# Fitting a minibinder to a DNA repair methyltransferase

The surface covered by this binder is a patch of helices and loops where small alanine and glycine residues lie among aromatic and positively charged side chains. It belongs to the methylated-DNA--[protein]-cysteine S-methyltransferase of Methylovulum miyakonense.

Target sequence: MNRPDPQPATPSIRFATGTCSLGFVLVAMSGRGICAIAMDDTPSALTSFLRDKFPHSQWVDDGNDELSLSLAKVTAMVEAPDAGFDASLDMQGTAFQLQVWLALREIPAGTTCSYSELAKRIGLPKAVRAVAGACAANKLAIAVPCHRVLKQDGGLSGYRWGIGRKAELLRREGVTTNQRVSNITTQRPATL

Starting binder, 64 residues: MKFDDLSNEEFFELDDKMFSLVDYAKENGFTKEEFIEAFEPLAKEYGVDEEETKIWIMIFEGEV

Folding the sequences together gives this model.
Amino acid sequence: MNRPDPQPATPSIRFATGTCSLGFVLVAMSGRGICAIAMDDTPSALTSFLRDKFPHSQWVDDGNDELSLSLAKVTAMVEAPDAGFDASLDMQGTAFQLQVWLALREIPAGTTCSYSELAKRIGLPKAVRAVAGACAANKLAIAVPCHRVLKQDGGLSGYRWGIGRKAELLRREGVTTNQRVSNITTQRPATL
Amino acid sequence: MKFDDLSNEEFFELDDKMFSLVDYAKENGFTKEEFIEAFEPLAKEYGVDEEETKIWIMIFEGEV
Repeated sequence: MNRPDPQPATPSIRFATGTCSLGFVLVAMSGRGICAIAMDDTPSALTSFLRDKFPHSQWVDDGNDELSLSLAKVTAMVEAPDAGFDASLDMQGTAFQLQVWLALREIPAGTTCSYSELAKRIGLPKAVRAVAGACAANKLAIAVPCHRVLKQDGGLSGYRWGIGRKAELLRREGVTTNQRVSNITTQRPATL
Repeated sequence: MKFDDLSNEEFFELDDKMFSLVDYAKENGFTKEEFIEAFEPLAKEYGVDEEETKIWIMIFEGEV
């Protein structure tokens, strides 16, 4: 008789939160690697993000050495996004999303591409909306650099973790953008 | 359609709903016909044309 299939009832995800110059940061790890990197204005928003994106996972808030090291690497990446990020990633998504996210990882720091150009790069030039959706669905801030994708006219469009963070990451990489995030627009992004 | 005309909030809400539907449909074993039926209201609401709809069907079926 073959042994029973030893599947865990739910996947286990370990996470930690910390602070960075752009607010709060979260890193989450599965058994295969870093599966989430997020930024927000509060720790509760980060755990809400994790619950939303991994609704069937068991979460463990612990600070083991591997997770603490990963959090330090992520925090350093926020400060210097052009320095690279050397960690195993566990990208989880549809085949289409993975195709887009792998293409995102090939965009060098200090450069950008449009959503249309990204669609062409993956061989699906008519899939621009779906490509933008895959960028919006990215769970791995900065390490999968969806902040480097702009509209054809140079506009920032959107960023899961806030337009202001997208603009600042690009600025840290030496990229000039068209997005006005200053008081010239006279509104805080959160006060619609 | 209206990609460049959407606000940031509308942009994420729109695409989040479409990938969420794909995920739900795959997890629950939808047929192609069941997915199309579920997708039609979203397509109408957000102005997704026939060519884009074909792409979403391909994503659901895992062909891309």

Every structure and outcome here is computed, and none is measured in a binding experiment.

At the start, the binder's helix 1 lies across the target's A132, G133 and A136, while its helix 3 meets the target's F96 and the stretch from K126 to A130. Mutations are always in the binder. Each mutant is built from, and compared with, the best design so far, called the reference.

## F3A+E51D

What happens when F3, in the opening loop, and E51, in helix 3, both shrink?

Result: The pair is predicted to diminish binding. F3 rests against the target's Y115, A132 and K151, whereas E51 only grazes K126. The mutant has no reliable placement. Losing the ring is the likelier cause, though neither mutation is tested alone.

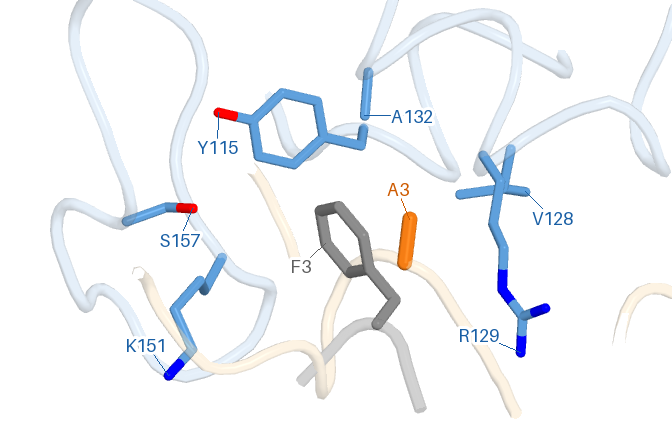
F3A, with the old side chain gray, the new one orange and target residues, including Y115, A132 and K151, blue. These views use one predicted model apiece and draw its polar contacts as dashes; the description keeps to bonds found in a majority of the models.

## D15A

Does helix 1 fare differently with alanine in place of D15?

Result: D15A is predicted to boost binding and becomes the reference. Both side chains sit against the target's G133, and the binder's V48 gains contact with R129. Glycine offers no charged partner, so a methyl group probably fits here more easily than an acid that must shed water.

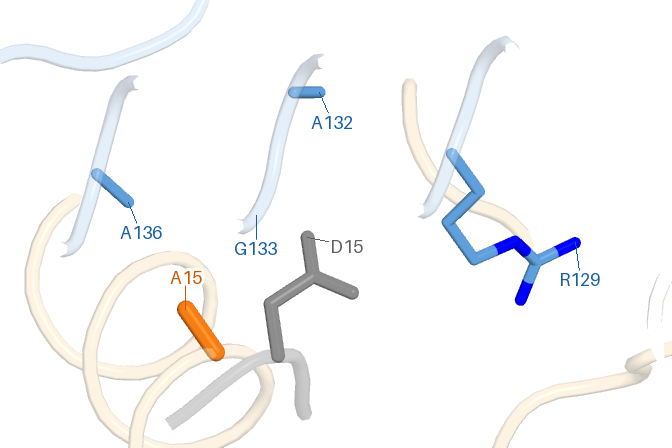
D15A beside the target's A132, G133 and A136.

## F11Y+D16Q+I59T

What follows from adding a hydroxyl at 11, neutralizing 16 and making 59 polar?

Result: A large drop in binding is predicted. In the reference, F11 covers the target's A132, A136 and G158, D16 forms salt bridges with K53 and R160, and I59 leans on F96. Each mutation could disturb those contacts, but the model cannot settle on a pose, and the blame cannot be divided.

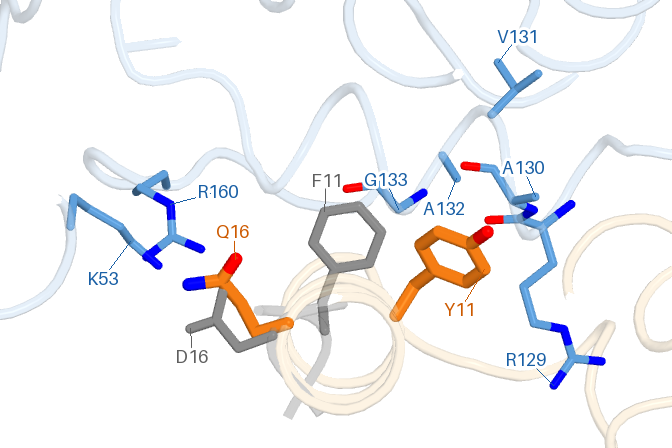
F11Y and D16Q, laid onto the reference pose, near the target's K53, A132 and R160.

## F19Y+I59F

How do larger side chains do at 19 and 59?

Result: Together they are predicted to diminish binding. F19 nestles among the target's F96, Q97, G133 and A134, and I59 also touches F96. Extra bulk may crowd this shared site, although the mutant's position is too uncertain to tell.

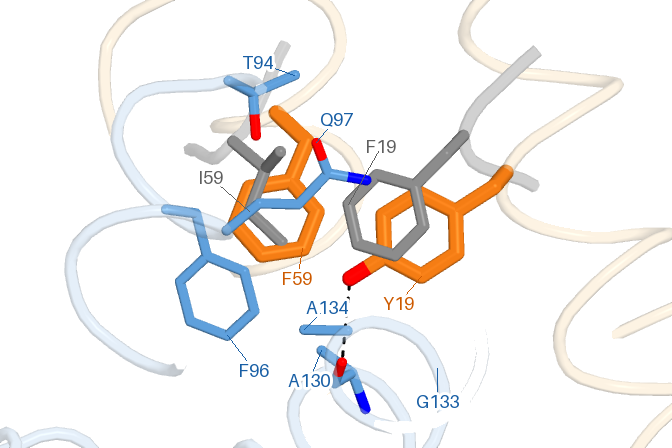
F19Y and I59F around the target's F96, Q97, G133 and A134.

## F12N+A15L

What if helix 1 trades a ring for an amide at 12 and gains bulk at 15?

Result: Predicted binding falls, and no dependable pose emerges. F12 spreads over the target's A136, G158, Y159 and R160, an area asparagine could hardly cover. Leucine may also be too large opposite G133. Either could account for the loss.

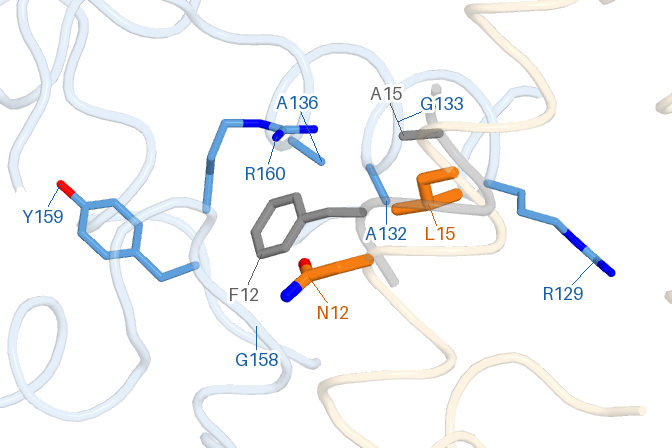
F12N and A15L with the target's G133, A136, Y159 and R160.

## I55K

What does lysine do at position 55 of helix 3?

Result: I55K is predicted to diminish binding sharply. Isoleucine makes a nonpolar contact with the target's A127, while the lysine mutant finds no convincing placement. A positive charge is probably unwelcome here, close to the target's K126.

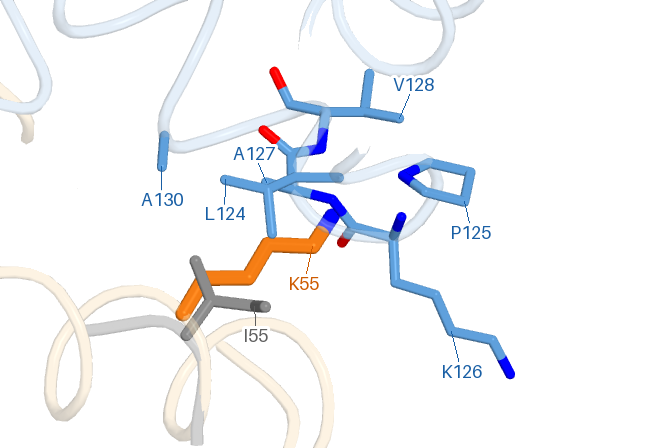
I55K, laid onto the reference pose, near the target's K126, A127 and A130.

## D4Y+G47F

How does the binder respond to aromatic rings at two loop positions?

Result: The model predicts much weaker binding. D4 only brushes the target's K151, and G47 its R129, so direct contacts explain little, and the mutant's pose is unresolved. Removing an acid near basic residues, or a glycine that lets a loop turn, might be responsible.

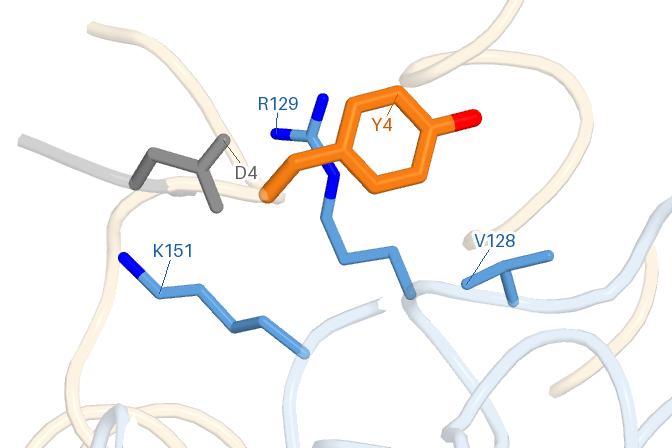
D4Y, laid onto the reference pose, with the target's V128, R129 and K151.

## E52K

What is the effect of reversing the charge at 52?

Result: This mutation is predicted to diminish binding greatly. E52 lies along the target's R129 and forms a salt bridge with it. Lysine would replace attraction with repulsion, a plausible reason why the mutant cannot be docked with confidence.

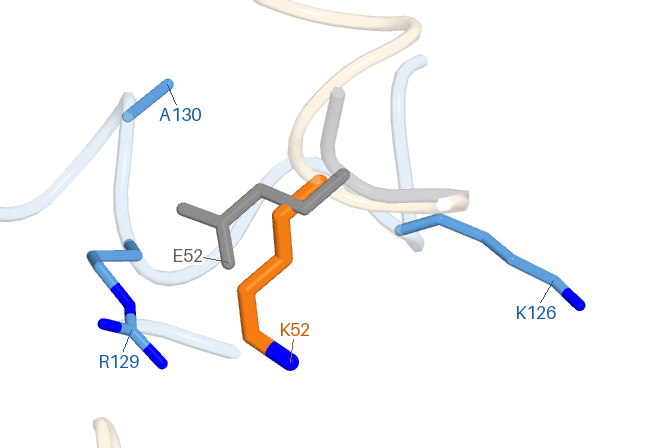
E52K, laid onto the reference pose, beside the target's K126, R129 and A130.

## F3Y

What does a hydroxyl on the ring at position 3 change?

Result: F3Y is predicted to boost binding strongly and is carried forward. The ring leaves the target's Y115 and A132 for R129, perhaps because tyrosine pairs well with arginine's flat, charged end. The whole binder shifts: F11 gains the target's G133 and F19 its T94, while F12 loses G158, and Y46 and V48 release R129. The benefit may therefore come from the new seating as a whole.

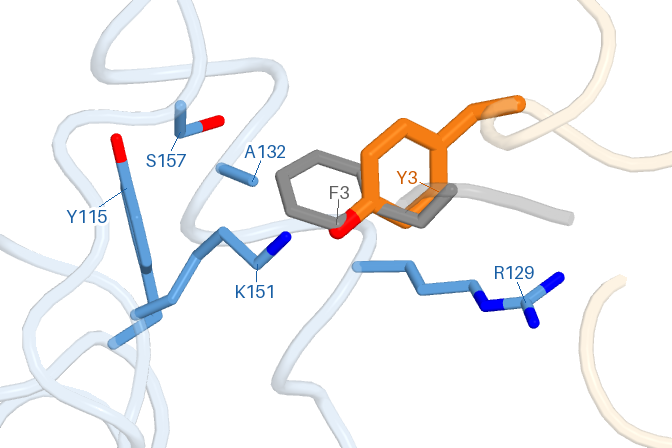
F3Y among the target's Y115, R129 and A132.

## E52K+I55P+V64L

How does lysine at 52 fare alongside proline at 55 and leucine at the chain's end?

Result: Binding is predicted to fall steeply, with no trustworthy pose. In the reference, E52 touches the target's R129, I55 its K126 and A127, and V64 its F96 and Q99. E52K is already costly alone, and proline tends to break helices, so little can be learned about leucine.

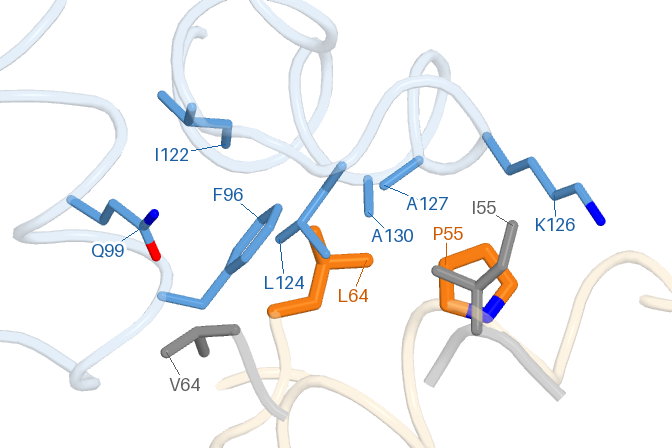
V64L and I55P, laid onto the reference pose, near the target's F96, Q99, K126 and A127.

## E61K

Does a charge reversal late in helix 3 matter?

Result: E61K is predicted to diminish binding. Neither side chain holds a lasting contact with the target, yet the binder moves. F12 regains the target's G158 and E52 its salt bridge to R129, but F11 loses G133 and F19 loses T94. The effect seems indirect.

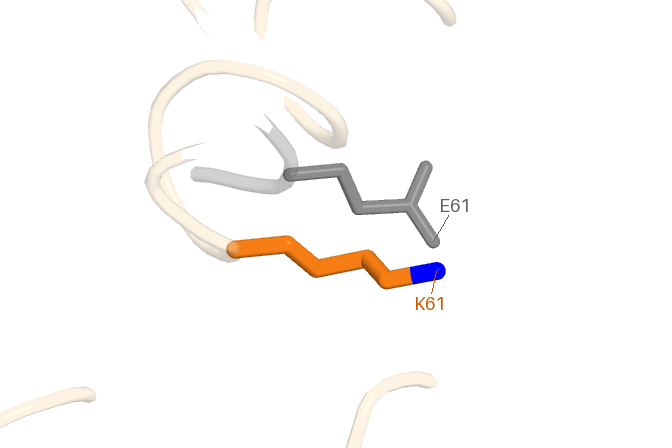
E61K, with no target residue close enough to draw.

## K54Q+V64I

What comes of neutralizing 54 and enlarging the last residue?

Result: A large boost in binding is predicted, making this the new reference. Position 54 stays clear of the target, while I64 touches its F96 and L124 instead of F96 and Q99. F12 also picks up the target's G158, F19 reaches A137, and E52 hydrogen-bonds to the backbone of A130. Better nonpolar packing and less positive charge could both help, and their shares are unknown.

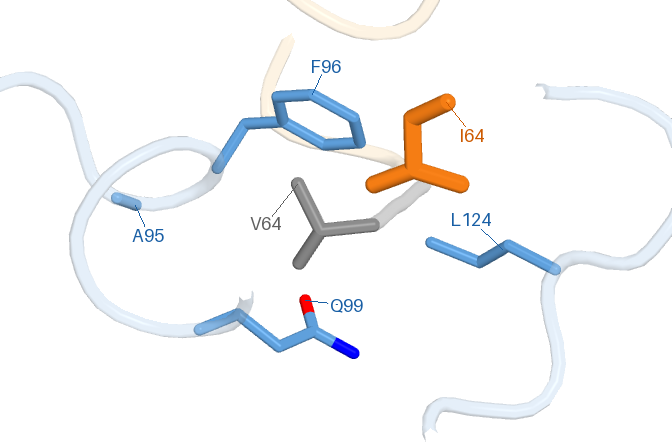
V64I with the target's F96, Q99 and L124.

## F11R

What happens when arginine replaces the ring at 11?

Result: F11R is predicted to diminish binding. Phenylalanine covers the target's A132, G133 and A136, whereas arginine makes no persistent contact, and F19 slips off A137. In this pose, uncovering the nonpolar patch apparently brings nothing in return.

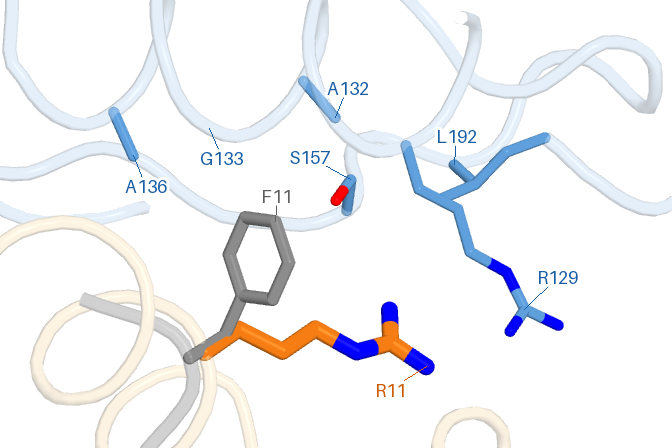
F11R near the target's A132, G133 and A136.

## E52Q+I55K+I64M

How does the binder take an amide at 52, lysine at 55 and methionine at 64?

Result: The trio is predicted to diminish binding severely. The reference has E52 against the target's R129 and A130, I55 on A127, and I64 on F96 and L124. The mutant's placement is in doubt. Given its earlier showing, I55K might suffice to explain this.

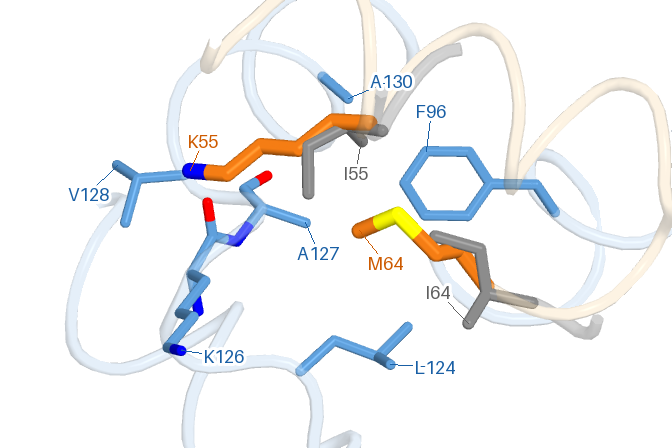
I64M and I55K, laid onto the reference pose, near the target's F96, L124 and A127.

## F11R+I55L+E61K

What do F11R and E61K do when joined by leucine at 55?

Result: Predicted binding drops a long way. Leucine keeps isoleucine's contact with the target's A127, but R11 and K61 find no stable partners, and F19 again loses A137. These contacts resemble those of F11R alone and do not explain the size of the drop.

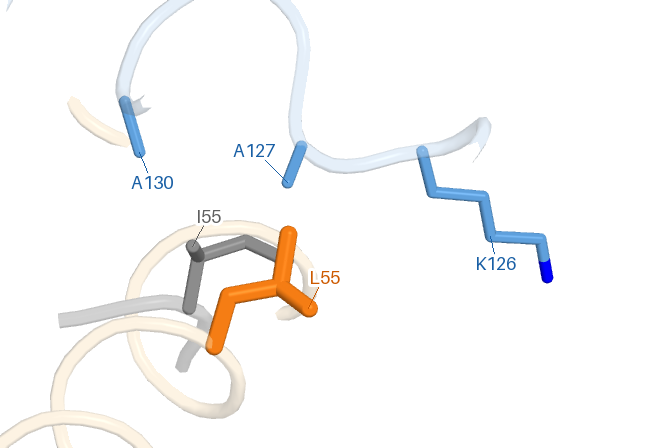
I55L beside the target's K126, A127 and A130.

## F11R+M58E+E61K

What do F11R and E61K do when joined by glutamate at 58?

Result: This combination is predicted to boost binding, and all three mutations are kept. The binder shifts, and R11 now reaches the target's P189. V22 gains the target's T94, W56 its R129 and F60 its F96, while F12 loses G158, I64 loses F96, and E52 gives up its hydrogen bond to A130. Positions 58 and 61 stay off the interface. E58 might stabilize helix 3 by pairing with K61, but M58E is never tested alone.

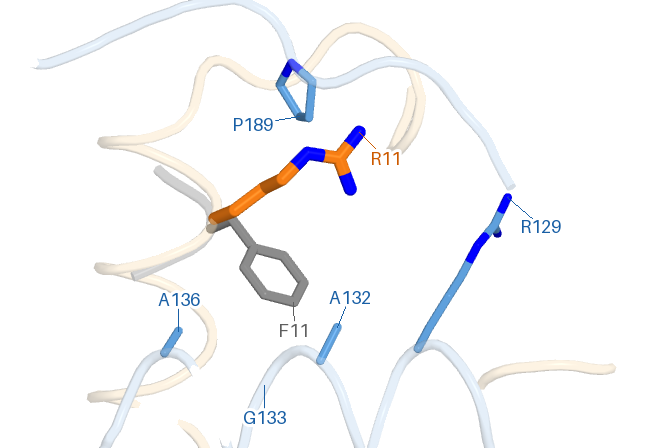
F11R with the target's A132, G133, A136 and P189.

## Y3L+E63A

What follows from leucine at 3 and alanine at 63?

Result: The pair is predicted to diminish binding markedly. Leucine scarcely reaches the target's R129. Alanine loses E63's packing against T94 and A95 and its hydrogen bonds to the backbone of A95 and F96. As the binder moves, L14 and Y46 meet R129 and E51 meets K126, but D4 loses its salt bridge to R129, and F19 leaves T94 and A137. Both mutations plausibly remove an anchor.

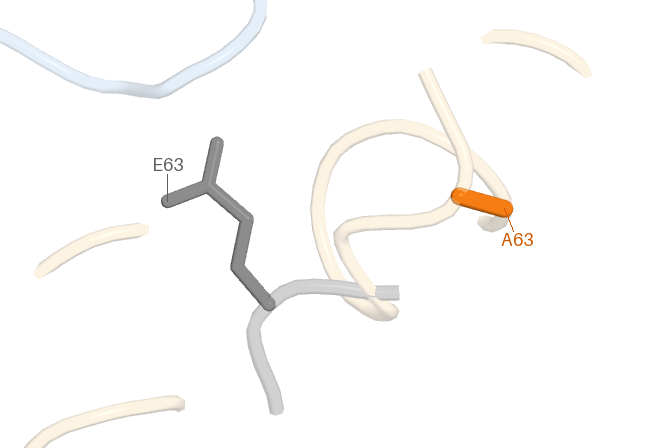
E63A, with the reference binder laid onto the new pose and no target residue close enough to draw.

## The resulting design

The best design carries F3Y+F11R+D15A+K54Q+M58E+E61K+V64I. Its modelled interface is confident, and it is predicted to bind far better than the starting binder.

Final sequence: MKYDDLSNEERFELADKMFSLVDYAKENGFTKEEFIEAFEPLAKEYGVDEEETQIWIEIFKGEI

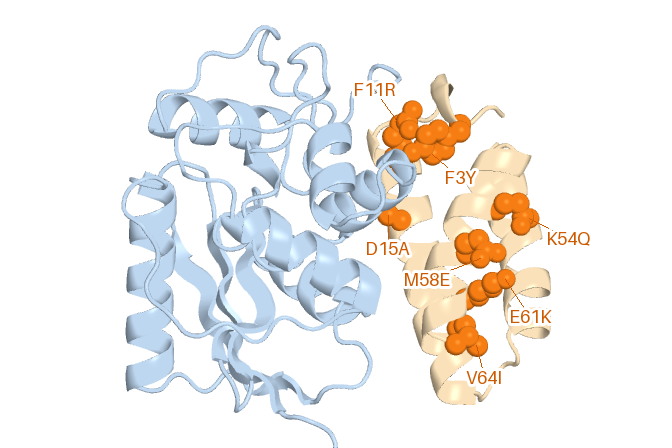
The final complex, with the target pale blue, the binder pale orange and side chains that differ from the start as orange spheres.

## What this target wants

The predictions favor a largely nonpolar center. The binder's small A15 faces the target's G133, with F12 on A136, Y159 and R160, and F19 reaching from F96 to A137. Its I59 and F60 lean on the target's F96, and its I55 on K126 and A127.

Around that center, they favor rings and acids. The binder's Y3, D4, E52 and W56 surround the target's R129, its D16 pairs with K53 and R160 despite the target's nearby D52, and its N8 and E63 hydrogen-bond to target backbone.

The clearest things to avoid are lysines at binder positions 52 and 55. Small or aliphatic residues at 3, and more bulk at 15, 19 or 59, are suspect, though only tested in combinations. Arginine at 11 and lysine at 61 depend on context: each is predicted to diminish binding alone, and they are favored only together with glutamate at 58, in a shifted pose.